# Mutating a minibinder against DNA polymerase III subunit psi

The starting design is a helical minibinder of 63 residues, set against a helical surface of DNA polymerase III subunit psi from an unclassified Methylophaga.

Target sequence: MQLSNSQQRILADMGIQRWALRREAPVVSHDQSLEPAGEAAAAAISVDAQTVLLLVMDETRLSDAAQRLLNAMLKAVSLRPEQVTTLSAGDFAQVDTASLANKAVLLLGTAVTAQLVPELSPEQPQPVTLYQARFSACFSLEEMLQRPQNKAAAWRALQQLRIVF

Starting design: SVDAFLAMYTLEEIKELLKPLKDPEFISILAEFARDPEVRRKILRFARENGIPEEVIRIIEEQ

Predicted starting complex, target first:
């Protein structure tokens, strides 16, 4: 898939990882621990202290409409891109849960929610506290684009999480 | 803000959600915003400027 330069900048600004950029980056000096491969060897993902909101969604490539919707959602809670980390459900399962403390987590999608926190529902966002973090759920971006009625629940989920920020 | 909420939607989606068989959650959120009289006037002006029918405007006003 080919992304435009604008789409690539938007994804990077939102903390979305790009596989090609990681493979090209030097491994040695950018780690704050000075242990360039240590985190990969531990097989755990540590969430950056700067991150305030984690988005957990399985879409890896977003249409222009999905990207605009996501951007509007983040603007609705006044978050800057560097305060947001996006992970797949699989990557989230590998997160060091201690690094979630005092953060917000939004699960986007019925399947992602059922896989990770089955007591949550995108239809009725009611947040729960896990690992000292506030979790909520909403529909996926594509579910919201297909049925705009799904967007209201996402608005409410975002407002419920905003109290952590 | 109501502007941030409405930015999640296209104008076509807003018009569809405001049809006579109204989406109750969308209307509920607008009603919460409309508790502030200045925001209420803004919502009604937006609706009129975008050609939303008078019967729908009256329903919004009754919230």
């Amino acid at each position: 898939m080919q992304l435009s330069n604008s789409q690539q900048r938007i994804l990077a600004d939102m903390g979305i990882q790009r596989w090609a950029l990681r493979r090209e980056a030097p491994v040695v000096s950018h780690d704050q621990s000075l242990e360039p491969a240590g985190e990969a060897a531990a097989a755990a993902i540590s969430v950056d202290a700067q991150t305030v909101l984690l988005l957990v969604m399985d879409e890896t490539r977003l249409s222009d409409a999905a990207q605009r919707l996501l951007n509007a959602m983040l603007k609705a809670v006044s978050l800057r891109p560097e305060q947001v980390t996006t992970l797949s459900a699989g990557d989230f399962a590998q997160v060091d849960t201690a690094s979630l403390a005092n953060k917000a987590v939004l699960l986007l999608g019925t399947a992602v929610t059922a896989q990770l926190v089955p007591e949550l529902s995108p239809e009725q966002p009611q947040p729960v506290t896990l690992y000292q973090a506030r979790f909520s759920a909403c529909f996926s971006l594509e579910e919201m684009l297909q049925r705009p009625q799904n967007k209201a629940a996402a608005w409410r989920a975002l407002q419920q999480l905003r109290i952590v920020f | 803000s109501v502007d941030a909420f409405l930015a999640m939607y296209t104008l076509e989606e807003i018009k569809e959600l405001l049809k006579p068989l109204k989406d109750p959650e969308f209307i509920s959120i607008l009603a919460e915003f409309a508790r502030d009289p200045e925001v209420r006037r803004k919502i009604l002006r937006f609706a009129r400027e975008n050609g939303i029918p008078e019967e729908v405007i009256r329903i919004i006003e009754e919230q």

The binder's first helix places A4, F5 and M8 against a largely nonpolar patch formed by target L69, A72, M73, A76 and W155. The following loop and second helix meet target residues from P148 to A152, while the third helix lies along A152, W155 and R156.

All structures and binding effects here are model predictions, and experiments might show otherwise. Each variant is compared with the working design, the best found up to that point.

## 1. Y9→R

Can arginine replace binder Y9, a loop residue that packs against target K151 and hydrogen-bonds to the backbone of A152?

The mutation is predicted to diminish binding sharply, and no reliable pose emerges. Arginine probably misses the ring's flat packing surface, and it brings positive charge near a lysine.

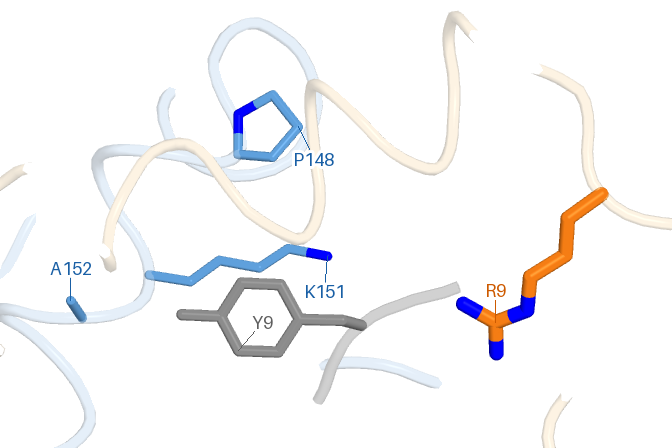
Y9→R overlaid on the earlier pose near target P148, K151 and A152, with the old side chain gray, the new one orange and target residues blue. Dashes in these pictures mark polar contacts in a single prediction; the text goes by what most predictions agree on, which may be fewer bonds.

## 2. F33→P

Binder F33, in the third helix, rests against target W155. What does proline do here?

Predicted affinity is far lower, and the binder's placement becomes uncertain. Proline removes the aromatic contact and may also distort the helix.

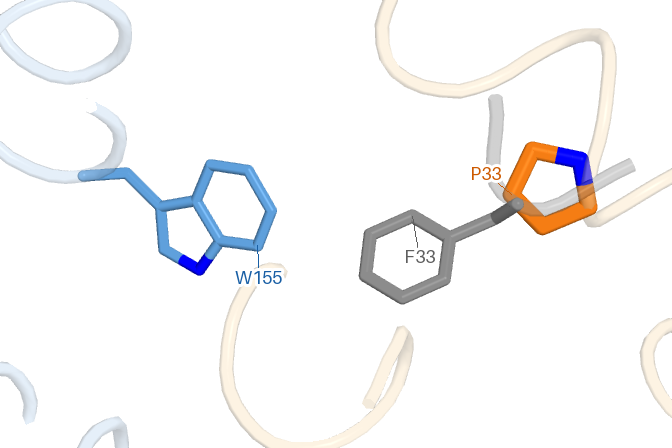
F33→P with target W155.

## 3. F33→I

Can isoleucine, which is hydrophobic and easier to fit into a helix, take over F33's contact with W155?

This variant is a much poorer predicted binder. I33 makes no lasting target contact, and binder D23 loses its contact with target Q149. Both replacements suggest that the position needs phenylalanine's reach or aromatic face.

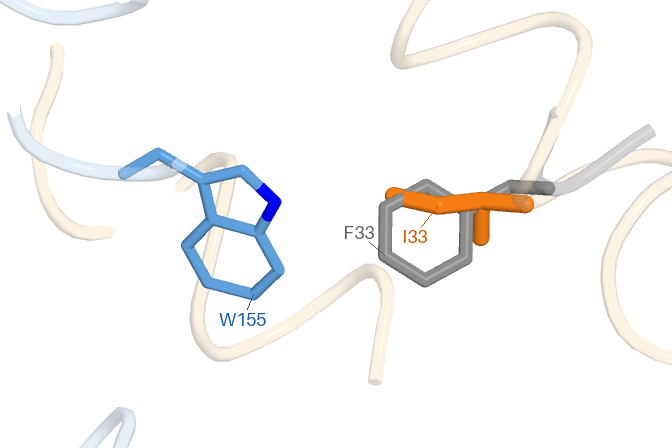
F33→I with target W155.

## 4. E13→D

In the second helix, binder E13 packs against target P148 and forms a salt bridge with K151. What if the acid is one carbon shorter?

Predicted affinity is lower. D13 keeps both interactions, and binder L17 gains contact with P148, so the contacts do not explain the decline. Aspartate's weaker preference for helices may contribute.

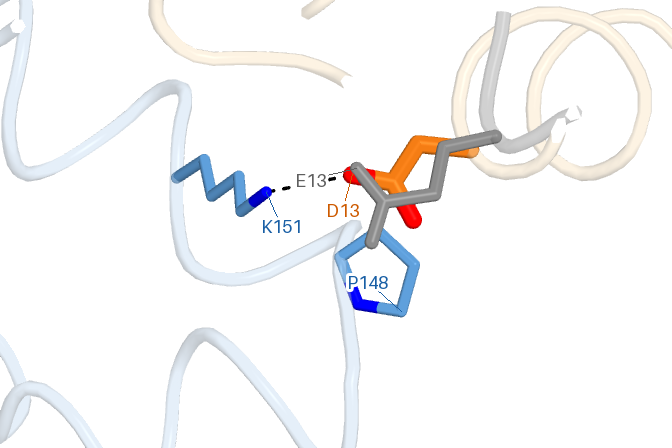
E13→D with target P148 and K151.

## 5. Y9→N

Could asparagine's amide stand in for Y9 beside target K151 and A152?

Binding is predicted to diminish greatly, with no dependable pose. Asparagine can donate hydrogen bonds, but is probably too short to reproduce tyrosine's packing and its link to the target backbone.

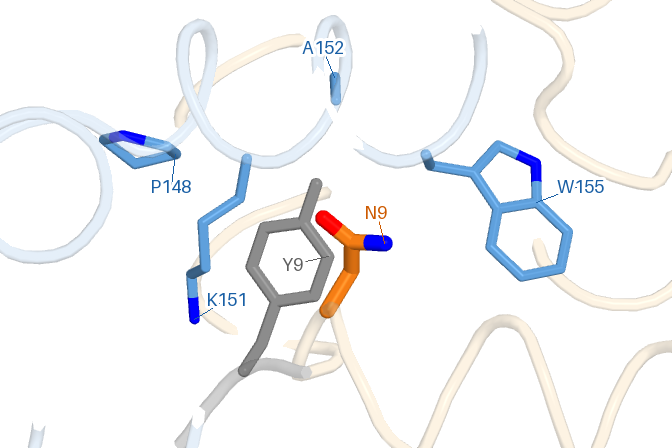
Y9→N with target P148, K151, A152 and W155.

## 6. F5→A

Binder F5 meets target W155 from the first helix. How does a methyl group compare with its ring?

The alanine variant is a far poorer predicted binder and cannot be placed with confidence. Removing the ring likely leaves part of the tryptophan uncovered.

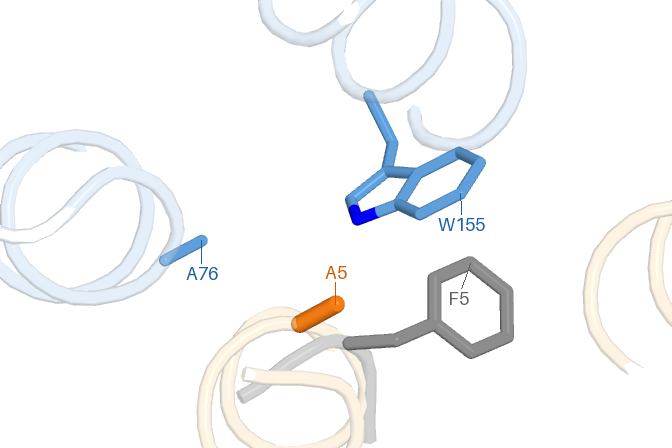
F5→A with target A76 and W155.

## 7. E13→I

What follows when E13, the partner of target P148 and K151, becomes nonpolar isoleucine?

Predicted affinity falls steeply, and the pose is unresolved. Isoleucine could in principle pack against proline, but it cannot form a salt bridge, which is the likely cost.

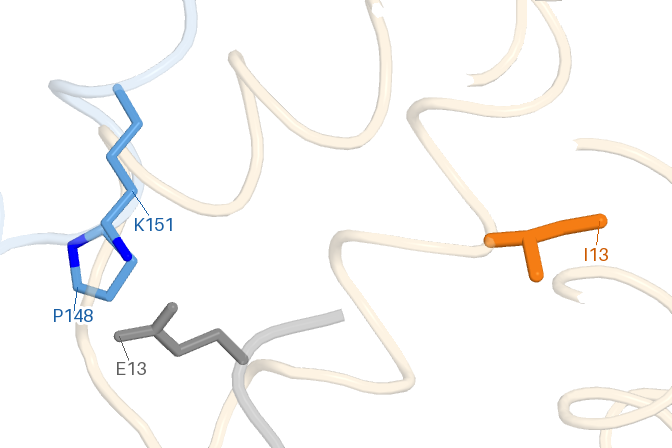
E13→I overlaid on the earlier pose near target P148 and K151.

## 8. D23→S

Binder D23 sits in the loop before the third helix and touches target Q149. How does the smaller, neutral serine fare?

It is predicted to boost binding, and this variant becomes the working design. S23 only grazes Q149, while binder L17 gains contact with P148. The smaller residue may let the second helix settle closer, although the same L17 contact appears with E13→D and so cannot alone account for the gain.

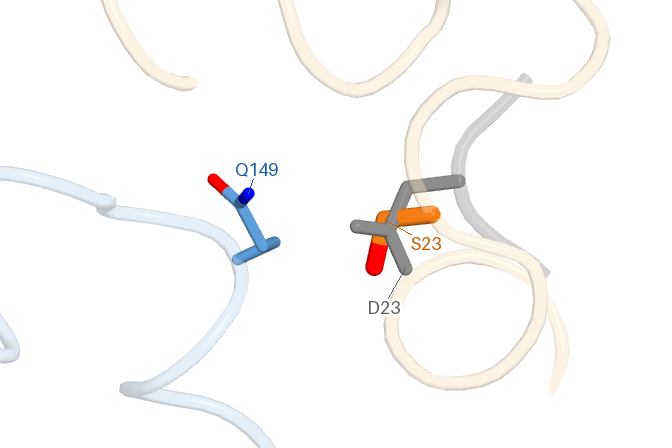
D23→S with target Q149.

## 9. M8→F

Binder M8 nestles among target L69, A72, M73, K151 and W155, and its backbone hydrogen-bonds to K151. What does phenylalanine do in this pocket?

Predicted affinity is much lower. F8 retains those interactions and adds target A154, but binder E25 loses its contact with A152 and its salt bridge with R156, and binder I29 also parts from R156. The rigid ring may shift the binder enough to loosen its third helix.

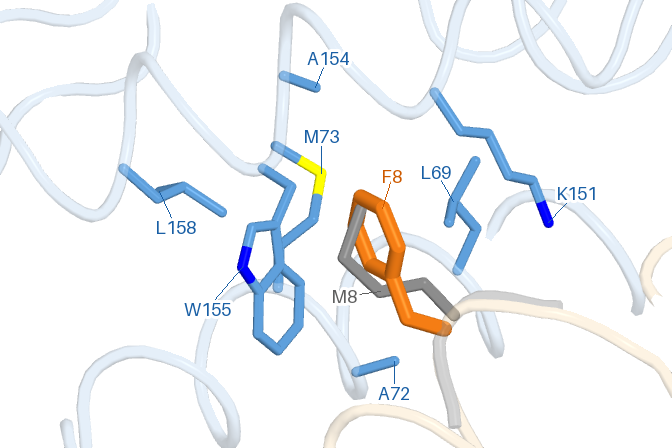
M8→F with target L69, A72, M73, K151, A154, W155 and L158.

## 10. S1→F

The binder's terminal S1 only brushes target W155. What changes with an aromatic ring there?

The result is a much poorer predicted binder. F1 makes just as little contact, leaving the size of the drop unexplained.

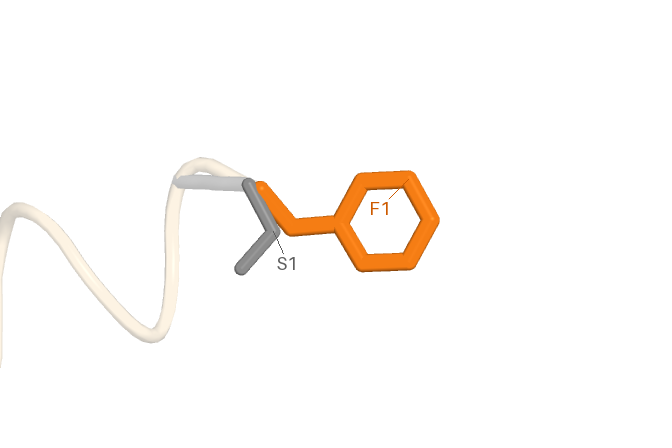
S1→F, with no target residue close enough to draw.

## 11. T10→S

Binder T10, in the loop before the second helix, has no persistent target contact. Does its methyl group matter?

Predicted affinity is essentially unchanged, and the working design keeps threonine. S10 also stays clear of the target, and its hydroxyl can probably play the same local role.

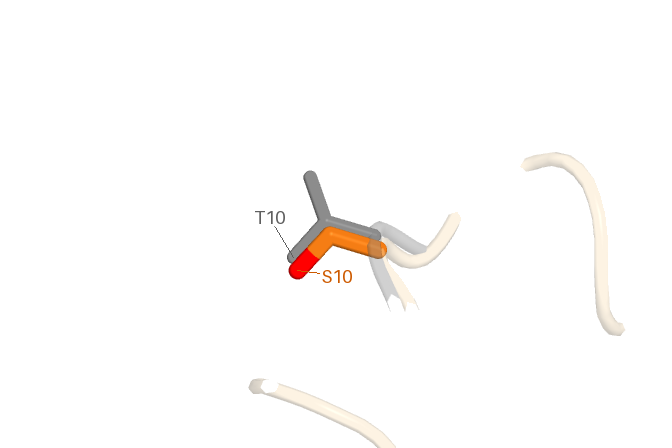
T10→S, with no target residue close enough to draw.

## 12. Y9→R with S23

Y9 still contacts target K151 and A152 in the working design. How does arginine fare now that S23 is present?

Once again it is predicted to diminish binding severely, without a trustworthy pose. The loop mutation does not appear to compensate for losing tyrosine.

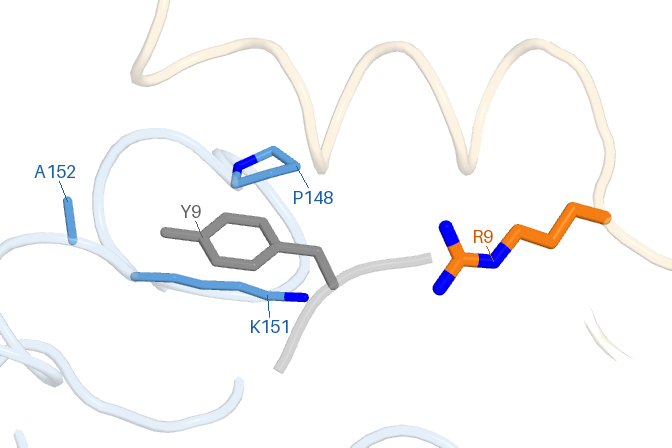
Y9→R overlaid on the earlier pose near target P148, K151 and A152.

## 13. E13→Q

Glutamine has glutamate's length but no charge. Can it fill E13's place against target P148 and K151?

Predicted affinity is far lower, and no convincing pose is found. Both neutral replacements fare much worse than their parents, whereas aspartate costs less, pointing to negative charge as the main requirement.

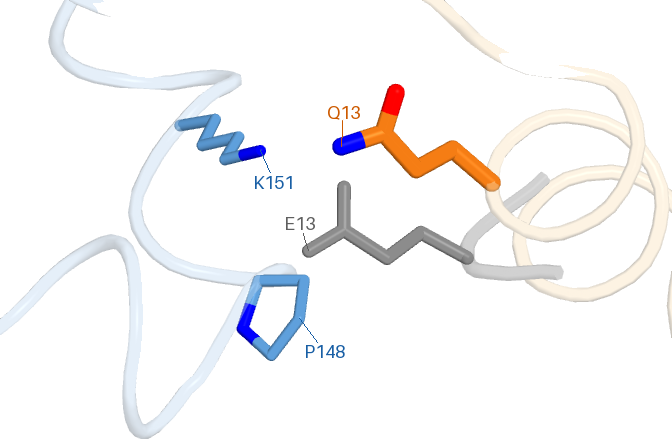
E13→Q overlaid on the earlier pose near target P148 and K151.

## 14. Y9→D

Binder Y9 lies against target K151 and bonds to the A152 backbone. What about aspartate, opposite in charge to that lysine?

This variant is a far poorer predicted binder, with an uncertain placement. Positive, neutral and negative replacements all fare badly, suggesting that tyrosine's shape and hydroxyl matter more than charge.

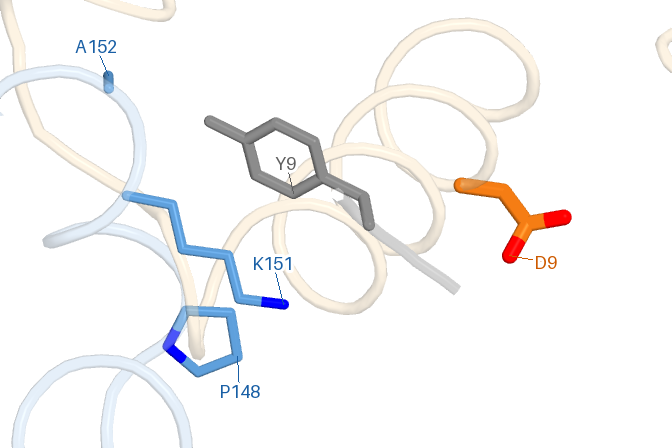
Y9→D overlaid on the earlier pose near target P148, K151 and A152.

## 15. F26→Y

Binder F26, in the third helix, lightly touches target A152. What does an added hydroxyl do?

It is predicted to diminish binding greatly, leaving no reliable pose. So slight a contact explains little, but the hydroxyl may crowd its neighbors or be buried without a partner.

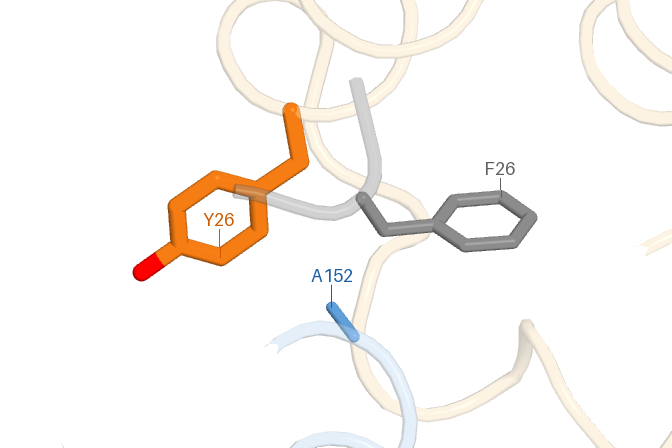
F26→Y overlaid on the earlier pose near target A152.

## 16. A47→M

Binder A47, in the fourth helix, makes no sustained target contact. What is the effect of the longer methionine?

Predicted affinity is higher, and the mutation joins the working design. M47 also stays off the target, so its contacts offer no explanation. It may improve packing within the binder.

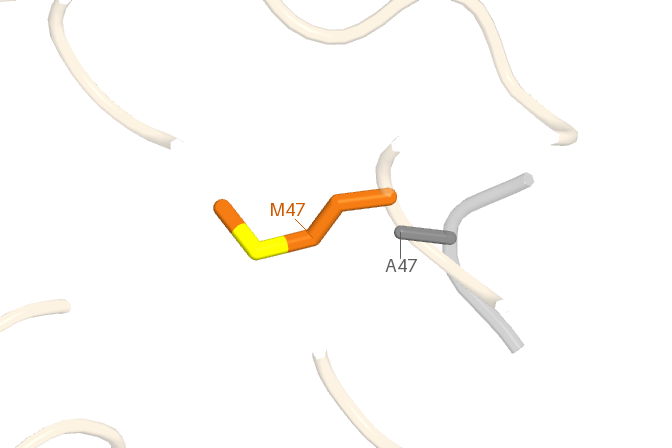
A47→M, with no target residue close enough to draw.

## The resulting design

The best design overall carries D23→S and A47→M. It is a far better predicted binder than the start, with a confidently modelled interface.

Final design: SVDAFLAMYTLEEIKELLKPLKSPEFISILAEFARDPEVRRKILRFMRENGIPEEVIRIIEEQ

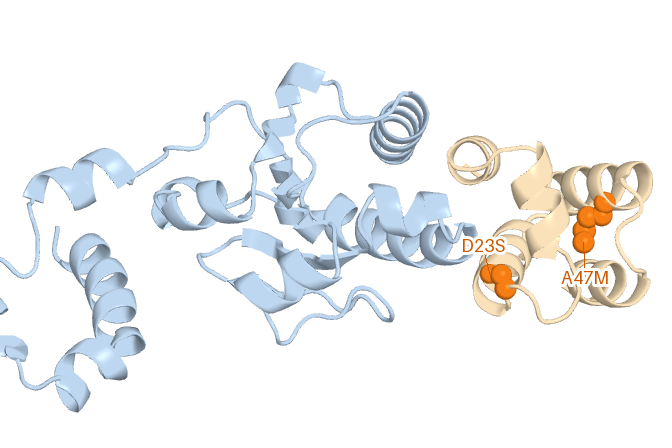
The final complex, with the target pale blue, the binder pale orange and the side chains that differ from the start as orange spheres.

## What this target wants

The predictions favor nonpolar cover around target W155, with phenylalanine at binder positions 5 and 33 and flexible methionine at 8. They favor tyrosine at 9, packing on target K151 while bonding to the A152 backbone, and an acid at 13, preferably glutamate, to pair with K151.

Binder E25 and E32 form salt bridges with target R156, while A4, L17 and I29 add packing, though none of these is tested by mutation. Beyond the main contacts, serine is favored at 23 and methionine at 47.

The predictions argue against removing the rings at 5, 9 or 33, neutralizing 13, placing phenylalanine at 1 or 8, or adding a hydroxyl to F26.